Interface substitutions in a minibinder against an Alkalibacterium HIRAN domain-containing protein

The binder covered a surface of the Alkalibacterium HIRAN domain-containing protein made up of a phenylalanine-rich N-terminal helix, a loop presenting proline and phenylalanine, several acidic side chains, and a patch near the C-terminus of the sequence shown. All structures were computed, and every gain, loss or neutral effect described here is likewise an estimate and not a measurement.

Target sequence: MGIFDFFKGKDKERPQNQTEETSNSEQASIQYETKLTAHELKAGQDTIDQVVQTMVEEDPFKQYYKGKSLEDMTPLTSRLYKYEAITTVNVDFDSQEKNRILVVVEGTPLGYVPEEKANAIQEHQKKYLLTAFVYVTGGPYIEYNKEQEKAVEDSSPLGLDIFVQFT

Starting 88-residue minibinder: MEELKRNLKKFFKKFKRRMEKLFEKYDVDLEEELRELVRIYEEVKNRDYKSKEELFRAMYELAYHMGTFYEMVAAEAKIKIAERAANQ

Folding the sequences together gives this model.
């Protein structure tokens, strides 16, 4: 998976009839990958909320709820977060010392990568190209409540998932 | 529609800036290809749209071209990274 997945706006909910020739090169090129979370970086909730607000405001597609609404919810529908299609590639890994990497998303520092993962990232940067992208987690959501027999709205704390890939 | 176009402009400019950083960091020369991508962006920005759906389709087309461009930049950057590793 590369930077291009969020540009295409694709997920599994849309059936695709595709010719099978380009996916091989994407899969074959990933040498190492890992995931970081804003909480793992020790980012405060206010900082996470600010970054998410920026990402939401500046996302050009704004596919809230993946384009669905309360009327689309059935007892078979999984919980659907408002921002789960909101993403950015504006993430930097600021490395001044061995095993010490500051993660910056949309210009806002989130915190330092845990030492073991920082070492892995810095070692792979010596041979491979780092690509990263960020998704919003948590936040406002809708889900079908079987007891009330209707779709309901609620929320959970916002978060950020940062995917790091080396190719 | 004007809000979507403003957000598209910000998105494209951020992407262009990130590509230019990669050009500088890895001594990549894809300026002609970047000019073509800018031309595609300008055409999408300036097109008359009859609906939001039509605009979204054009925005997805632009994102595909941006992705293809990134793949070219990444390929060149990987060559430079390998050269630097070999010269240690």
């Amino acid at each position: 998976m590369g930077i291009f997945d969020f540009f295409k706006g694709k997920d599994k909910e849309r059936p695709q009839n595709q010719t099978e020739e380009t996916s091989n090169s994407e899969q074959a090129s990933i040498q190492y990958e890992t995931k970081l979370t804003a909480h793992e970086l020790k980012a405060g909730q206010d900082t996470i909320d600010q970054v998410v607000q920026t990402m939401v405001e500046e996302d050009p597609f704004k596919q809230y709820y993946k384009g669905k609404s309360l009327e689309d919810m059935t007892p078979l529908t999984s919980r659907l977060y408002k921002y789960e299609a909101i993403t950015t590639v504006n993430v930097d890994f600021d490395s001044q010392e061995k095993n010490r990497i500051l993660v910056v998303v949309e210009g806002t520092p989130l915190g330092y990568v845990p030492e073991e993962k920082a070492n892995a990232i810095q070692e792979h940067q010596k041979k491979y190209l780092l690509t990263a992208f960020v998704y919003v987690t948590g936040g406002p959501y809708i889900e079908y409540n079987k007891e009330q027999e209707k779709a309901v709205e609620d929320s959970s704390p916002l978060g950020l998932d940062i995917f790091v890939q080396f190719t | 529609m004007e809000e979507l176009k403003r957000n598209l402009k910000k998105f494209f400019k951020k992407f262009k800036r990130r590509m230019e950083k990669l050009f500088e960091k890895y001594d990549v020369d894809l300026e002609e290809e970047l000019r073509e991508l800018v031309r595609i962006y300008e055409e999408v920005k300036n097109r008359d749209y009859k609906s939001k759906e039509e605009l979204f389709r054009a925005m997805y087309e632009l994102a595909y071209h941006m992705g293809t461009f990134y793949e070219m930049v990444a390929a060149e950057a990987k060559i430079k990274i390998a050269e630097r590793a070999a010269n240690q």

Binder helix 1 placed N7, F11 and F15 against a patch formed by target F6, F7 and P60, while its K14 and R18 paired with acidic side chains. Binder helix 3 ran from target F61 across the N-terminal helix to K127, Y128 and L129.

(1) K10N/K14H was predicted to bind much worse than the starting design. Binder K14 had formed salt bridges with target E58 and E106, whereas the shorter, largely neutral histidine kept only a hydrogen bond to E58. Binder position 10 merely grazed E58 with either side chain, so the lost charge pairing was a plausible cause, although it was not isolated.

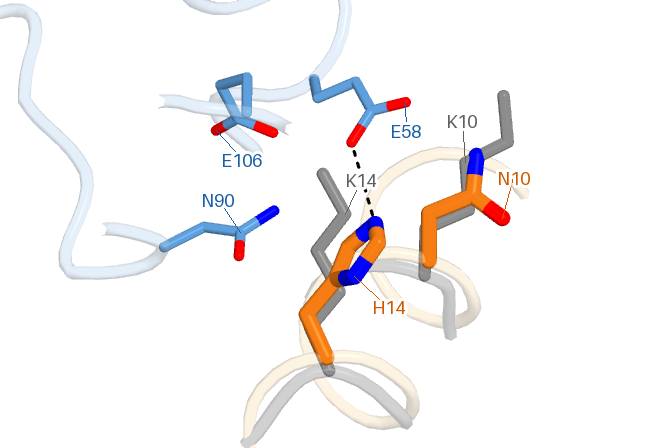
K14H and K10N near target E58, N90 and E106, with old side chains in gray, new ones in orange and target residues in blue. Only one of the repeated predictions is pictured each time, with dashes for its possible hydrogen bonds; the description keeps to bonds found in a majority of the models.

(2) With Y26L/A63L/M66L, the modelled interface deteriorated sharply. Binder Y26 had rested on target L129 and binder M66 on target F7, which A63 only brushed. The variant could not be placed reliably, leaving its contacts unknown. Branched leucines may have been poor stand-ins for a flat ring, a small methyl group or a flexible methionine.

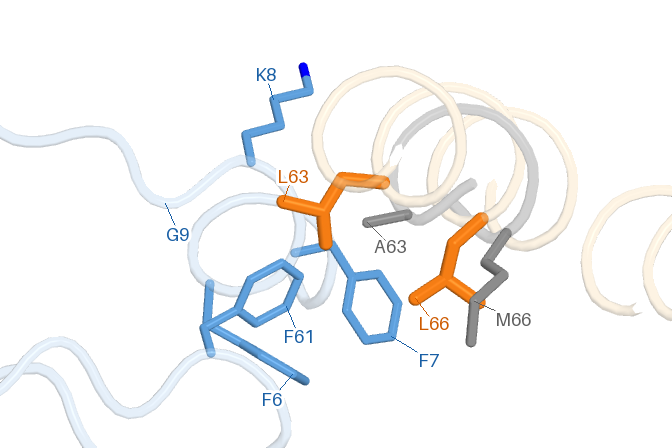
A63L and M66L laid onto the earlier design's pose, near target F6, F7 and F61.

(3) K14F/R18Q/I81Y came out far behind in the prediction. Besides the K14 salt bridges, the starting binder had used R18 to pair with target D92 and hydrogen-bond to N90 and the backbone of V89 and V91. Binder I81 had lain against target K127, Y128 and L129. No dependable binding geometry emerged, perhaps because separate anchoring regions changed together.

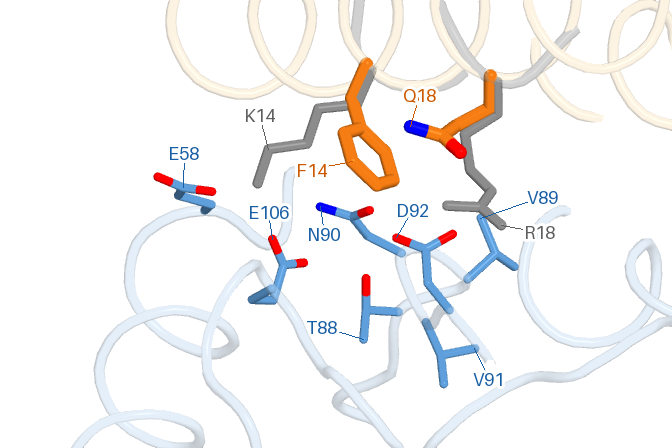
R18Q and K14F superimposed on the earlier design's pose, with target E58, N90, D92 and E106.

(4) The modelled interface improved with L4I/N7A/A63R, which became the best design so far. Where alanine had scarcely reached target F7, binder R63 lay against both F7 and F61, suggesting that its long side chain filled space between the rings. Binder A7 retained target P60 and added E58, while position 4 stayed marginal. Elsewhere, binder L8 met target P60, binder K10 formed a salt bridge with E58, and binder F11 exchanged target F7 for F61. No single substitution could be credited.

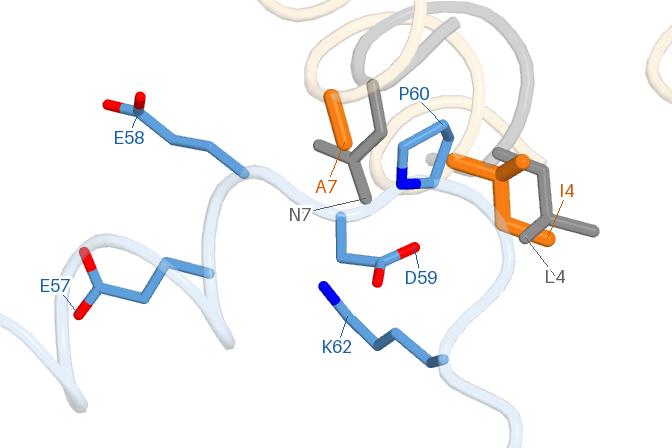
N7A and L4I beside target E58, D59 and P60.

(5) R63L/E71Q/I81K was predicted to be strongly harmful relative to variant 4. Binder L63 kept target F61 but traded F7 for I3 and F6. Binder Q71 lost the contact with target F4 and the salt bridge to K8, meeting G9 and the F7 backbone instead. Binder K81 hydrogen-bonded to the backbone of target Q125 and Y128 but left L129. The new polar bonds apparently did not offset the losses.

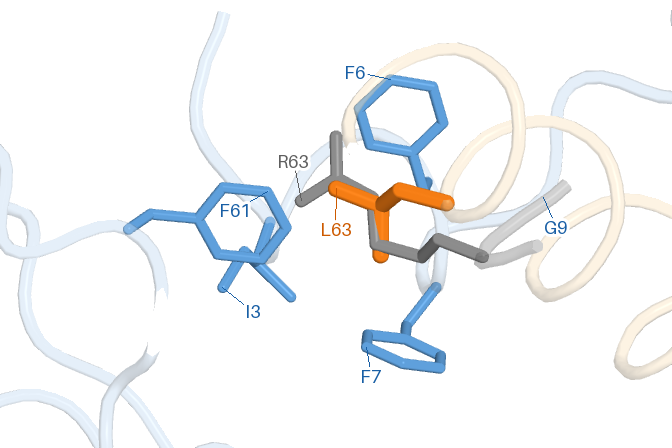
R63L among target I3, F6, F7 and F61.

(6) K21R/Y70F/I81K also fell far behind variant 4 in the prediction. Binder R21 preserved a salt bridge with target D92. Lacking the hydroxyl, binder F70 lost target T131 and lay on I3, F4 and F7, while binder T68 lost a hydrogen bond to target K8. Lysine at binder position 81 again gave up target L129, consistent with a need for aliphatic packing there.

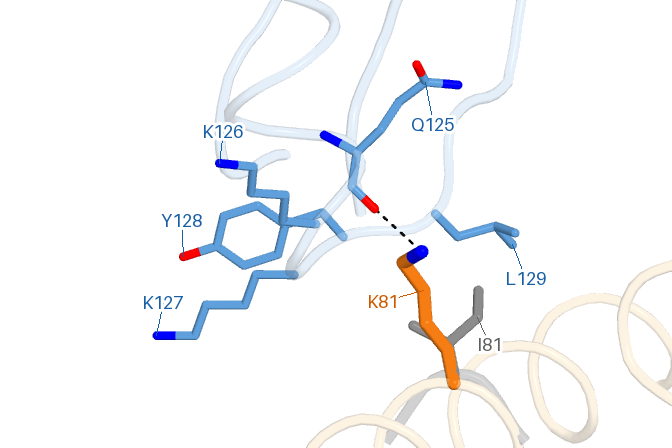
I81K alongside target Q125, K127, Y128 and L129.

(7) I4H/K21I left predicted binding about the same and was not carried forward. Binder H4 hydrogen-bonded to the backbone of target P60 and, along with binder E3, reached target K62. Meanwhile, binder position 21 lost its salt bridge to target D92, and T68 its bond to target K8. Either gains and losses balanced or these contacts mattered little.

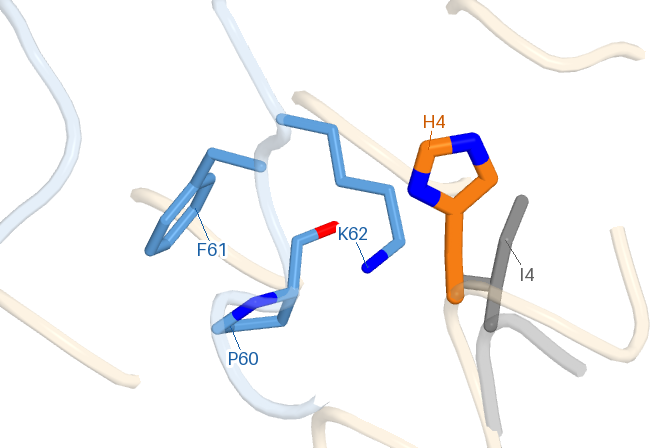
I4H next to target P60, F61 and K62.

(8) T68I/E71Q was predicted to be harmless but no improvement, so variant 4 was retained. Binder T68 and E71 had both engaged target K8, and E71 had also touched target F4. Neither replacement held a steady contact, although binder Y60 gained target K10. The polar bonds to K8 therefore appeared dispensable.

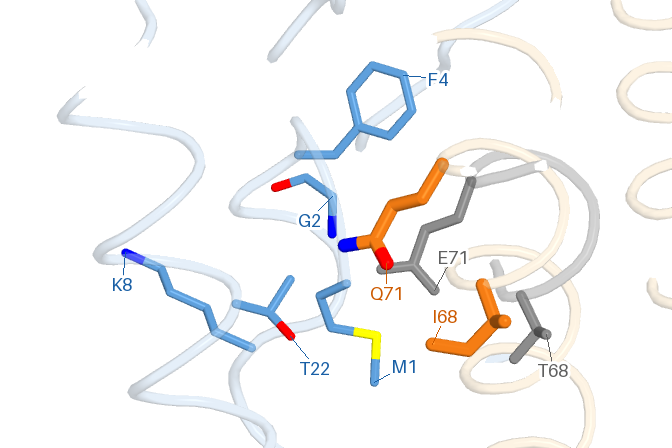
E71Q and T68I with target F4, K8 and T22.

(9) L22Q/F56Y was predicted to bind worse than the best design so far. Binder Y56 still met target F61, and position 22 still only skimmed target L129, so the substituted residues' contacts did not explain the result. Binder A7 and K10 lost their interactions with target E58, and K14 its packing against E106, possibly reflecting a shift of helix 1.

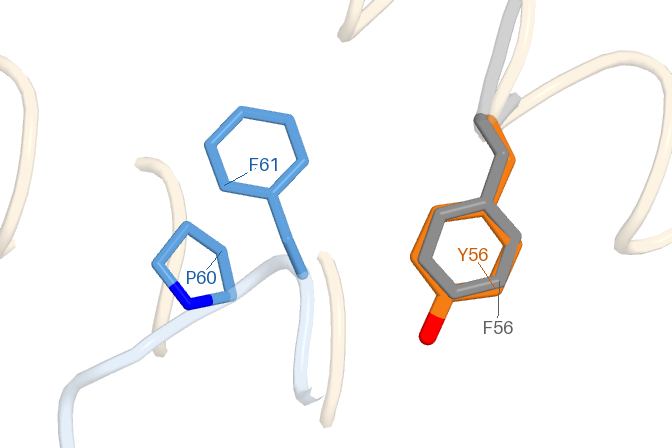
F56Y beside target P60 and F61.

(10) The modelled interface deteriorated with I4N/K14Y/Y64L. Binder Y14 hydrogen-bonded to target N90 but could not replace the salt bridges to E58 and E106. Binder R18 lost N90, and F11 lost target F61. Binder N4 gained a bond to the target P60 backbone, and L64 stayed on target K8. As in variant 1, removing the charge at position 14 was a likely contributor.

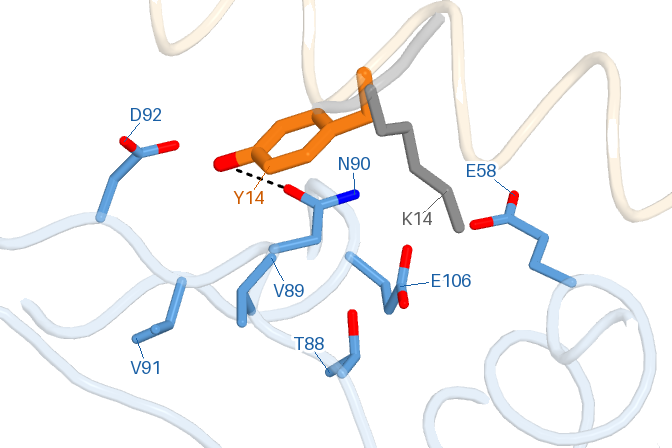
K14Y near target E58, N90 and E106.

(11) F15L/R63N/E71Q was predicted to bind far worse. Binder F15 and R63 had both covered target F7, with R63 also reaching F61, and the variant had no trustworthy placement. Because E71Q had been tolerated in variant 8, the smaller side chains facing this aromatic patch were the stronger suspects.

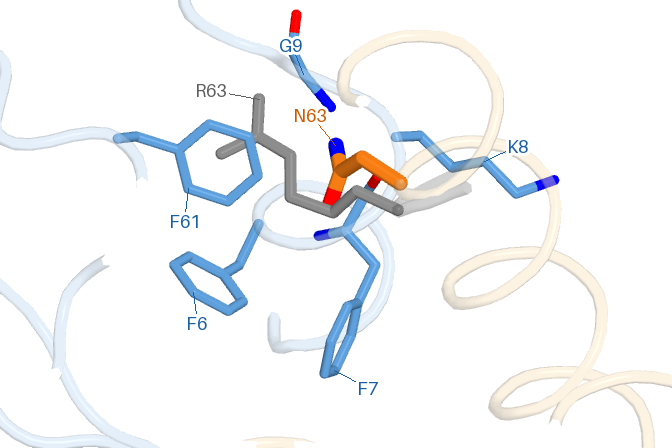
R63N overlaid on the earlier design's pose, near target F6, F7 and F61.

(12) F15L/R18M/I81W produced a large deterioration in the modelled interface, and its position on the target remained uncertain. Methionine could not reproduce the polar bonds of binder R18 around target D92, and leucine removed a ring from beside target F7. Tryptophan may also have been too bulky for the site of binder I81 at target L129. These effects could not be separated.

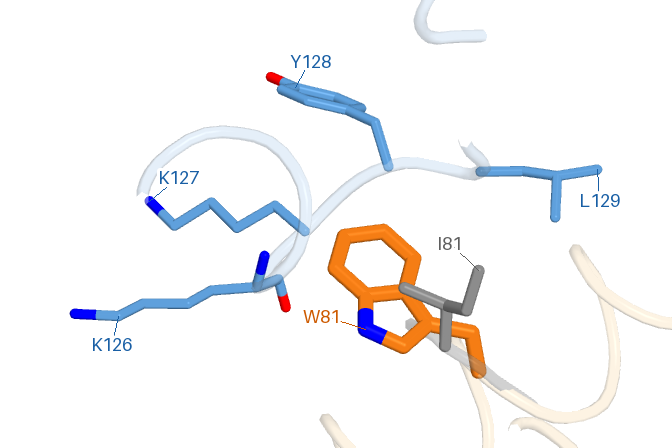
I81W laid onto the earlier design's pose, with target K127, Y128 and L129.

(13) L8S/Y70V came out far behind in the prediction. Serine hardly reached target P60, which binder L8 had covered, and binder V70 met target F4 and F7 in place of I3 and T131. Binder K14, F56 and K78 also lost packing against target E106, F61 and L129, respectively. The smaller side chains may have loosened the fit of both helices.

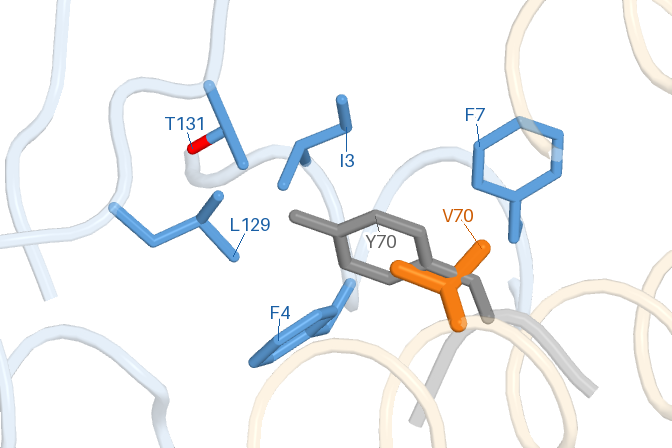
Y70V among target I3, F4, F7 and T131.

(14) K21R/E71R/K78L was predicted to be harmful. Binder R21 still paired with target D92. Binder R71 stayed on target F4, but the bonds from positions 68 and 71 to target K8 disappeared, and binder L78 kept its packing without the hydrogen bond to target T167. Since a neutral residue had been tolerated at position 71, repulsion from K8 or the lost T167 bond offered a better explanation than the missing salt bridge.

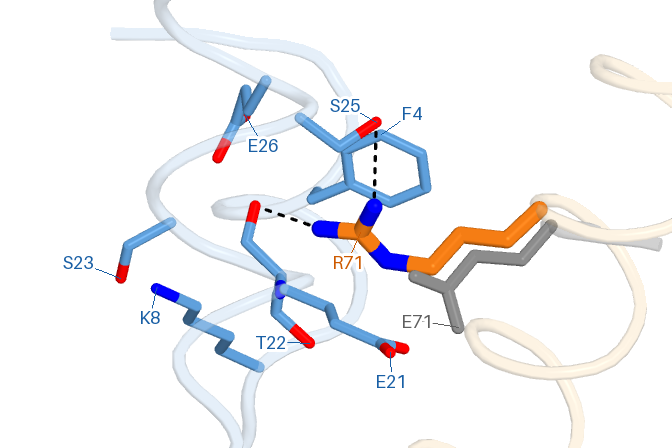
E71R near target F4, K8 and E21.

(15) A7N/K21R/E71Q came out level with variant 4 in the prediction and was not kept. Binder N7 added a hydrogen bond to the target E57 backbone, R21 maintained the bridge to target D92, and Q71 hydrogen-bonded to target K8. Binder L8 and K14 lost packing against target P60 and E106, respectively. Restoring asparagine at no net cost suggested that N7A had not been essential to the earlier gain.

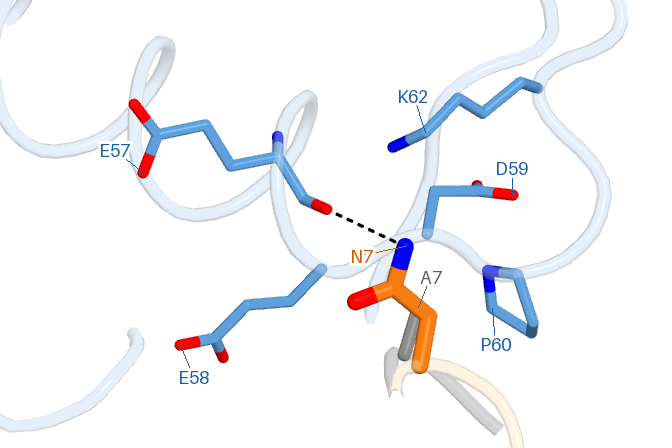
A7N beside target E57, E58 and P60.

(16) Predicted binding was much worse with Y64D/G67W. Binder D64 lost the contact that tyrosine had made with target K8. Binder W67 spread over target I3, F4, D5, F7 and K8, where glycine had made only glancing contact. However, binder A7, K14 and F15 lost packing against target E58, N90 and F7, respectively, so the large ring may have wedged the partners apart.

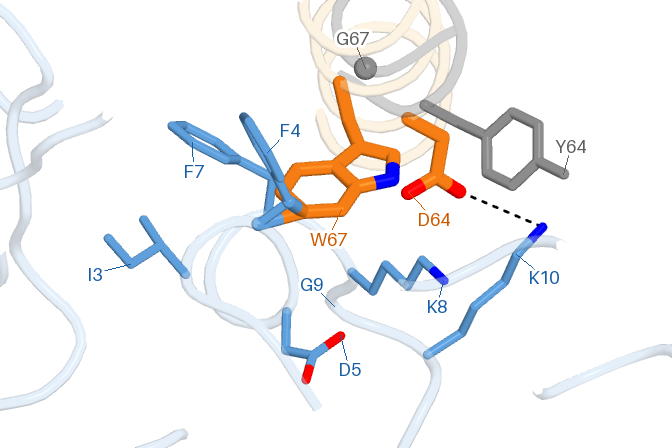
G67W and Y64D with target I3, F4, D5, F7 and K8.

(17) F11W/R18Q came out ahead of variant 4 in the prediction and was carried forward. Binder W11 kept target P60 and F61 while releasing F6. Binder Q18 made fewer interactions than arginine, resting on target V89 and hydrogen-bonding to D92, but neighbouring binder R17 took over the N90 hydrogen bond and the D92 salt bridge. Binder K14 also gained packing against target E58. This handover, the larger ring or both may have helped. R18Q had also appeared in variant 3, so that loss probably depended on the accompanying substitutions or background.

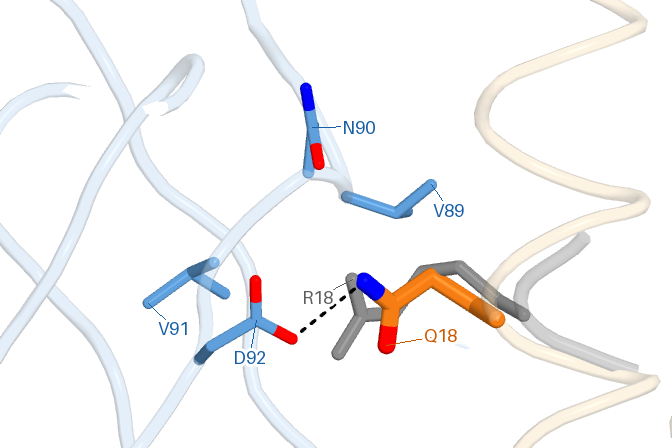
R18Q alongside target V89, N90, V91 and D92.

Variant 17 was the best design overall. It carried L4I/N7A/F11W/R18Q/A63R, had a confidently modelled interface, and was predicted to bind far better than the starting design.

Final sequence: MEEIKRALKKWFKKFKRQMEKLFEKYDVDLEEELRELVRIYEEVKNRDYKSKEELFRAMYELRYHMGTFYEMVAAEAKIKIAERAANQ

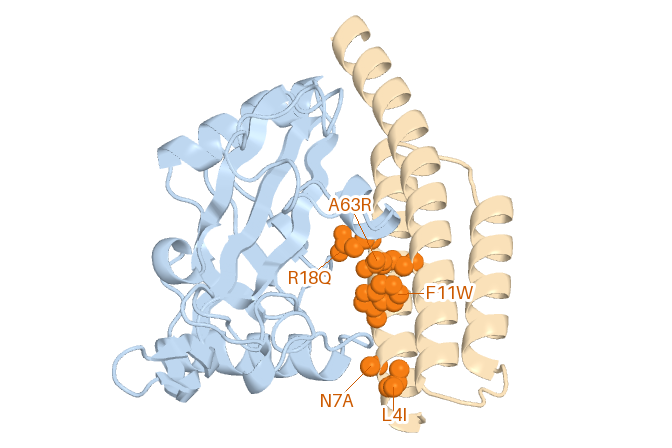
The whole final complex, with the target in pale blue, the binder in pale orange and side chains that differ from the start as orange spheres.

Taken together, the predictions favored a binder that covered target F7, P60 and F61 with aromatic side chains at binder positions 11 and 15 and a long arginine at 63, supported by L8, F56, M59, Y60 and M66. Further along helix 3, they favored tyrosine at 70 against target I3 and T131, and isoleucine at 81 against target K127 to L129. The acidic surface suited lysine at binder position 14, pairing with target E58 and E106, and an arginine within reach of target N90 and D92, finally supplied by binder R17 beside Q18.

The predictions disfavored variants that removed the charge at binder position 14, shortened the side chains at 8, 15, 63, 64 or 70, put lysine or an aromatic ring at 81, added tryptophan at 67, or reversed the charge at 71. Binder positions 4, 7, 21 and 68 were more tolerant, and glutamine was acceptable at 71. Because every variant combined substitutions, each of these preferences remained an inference.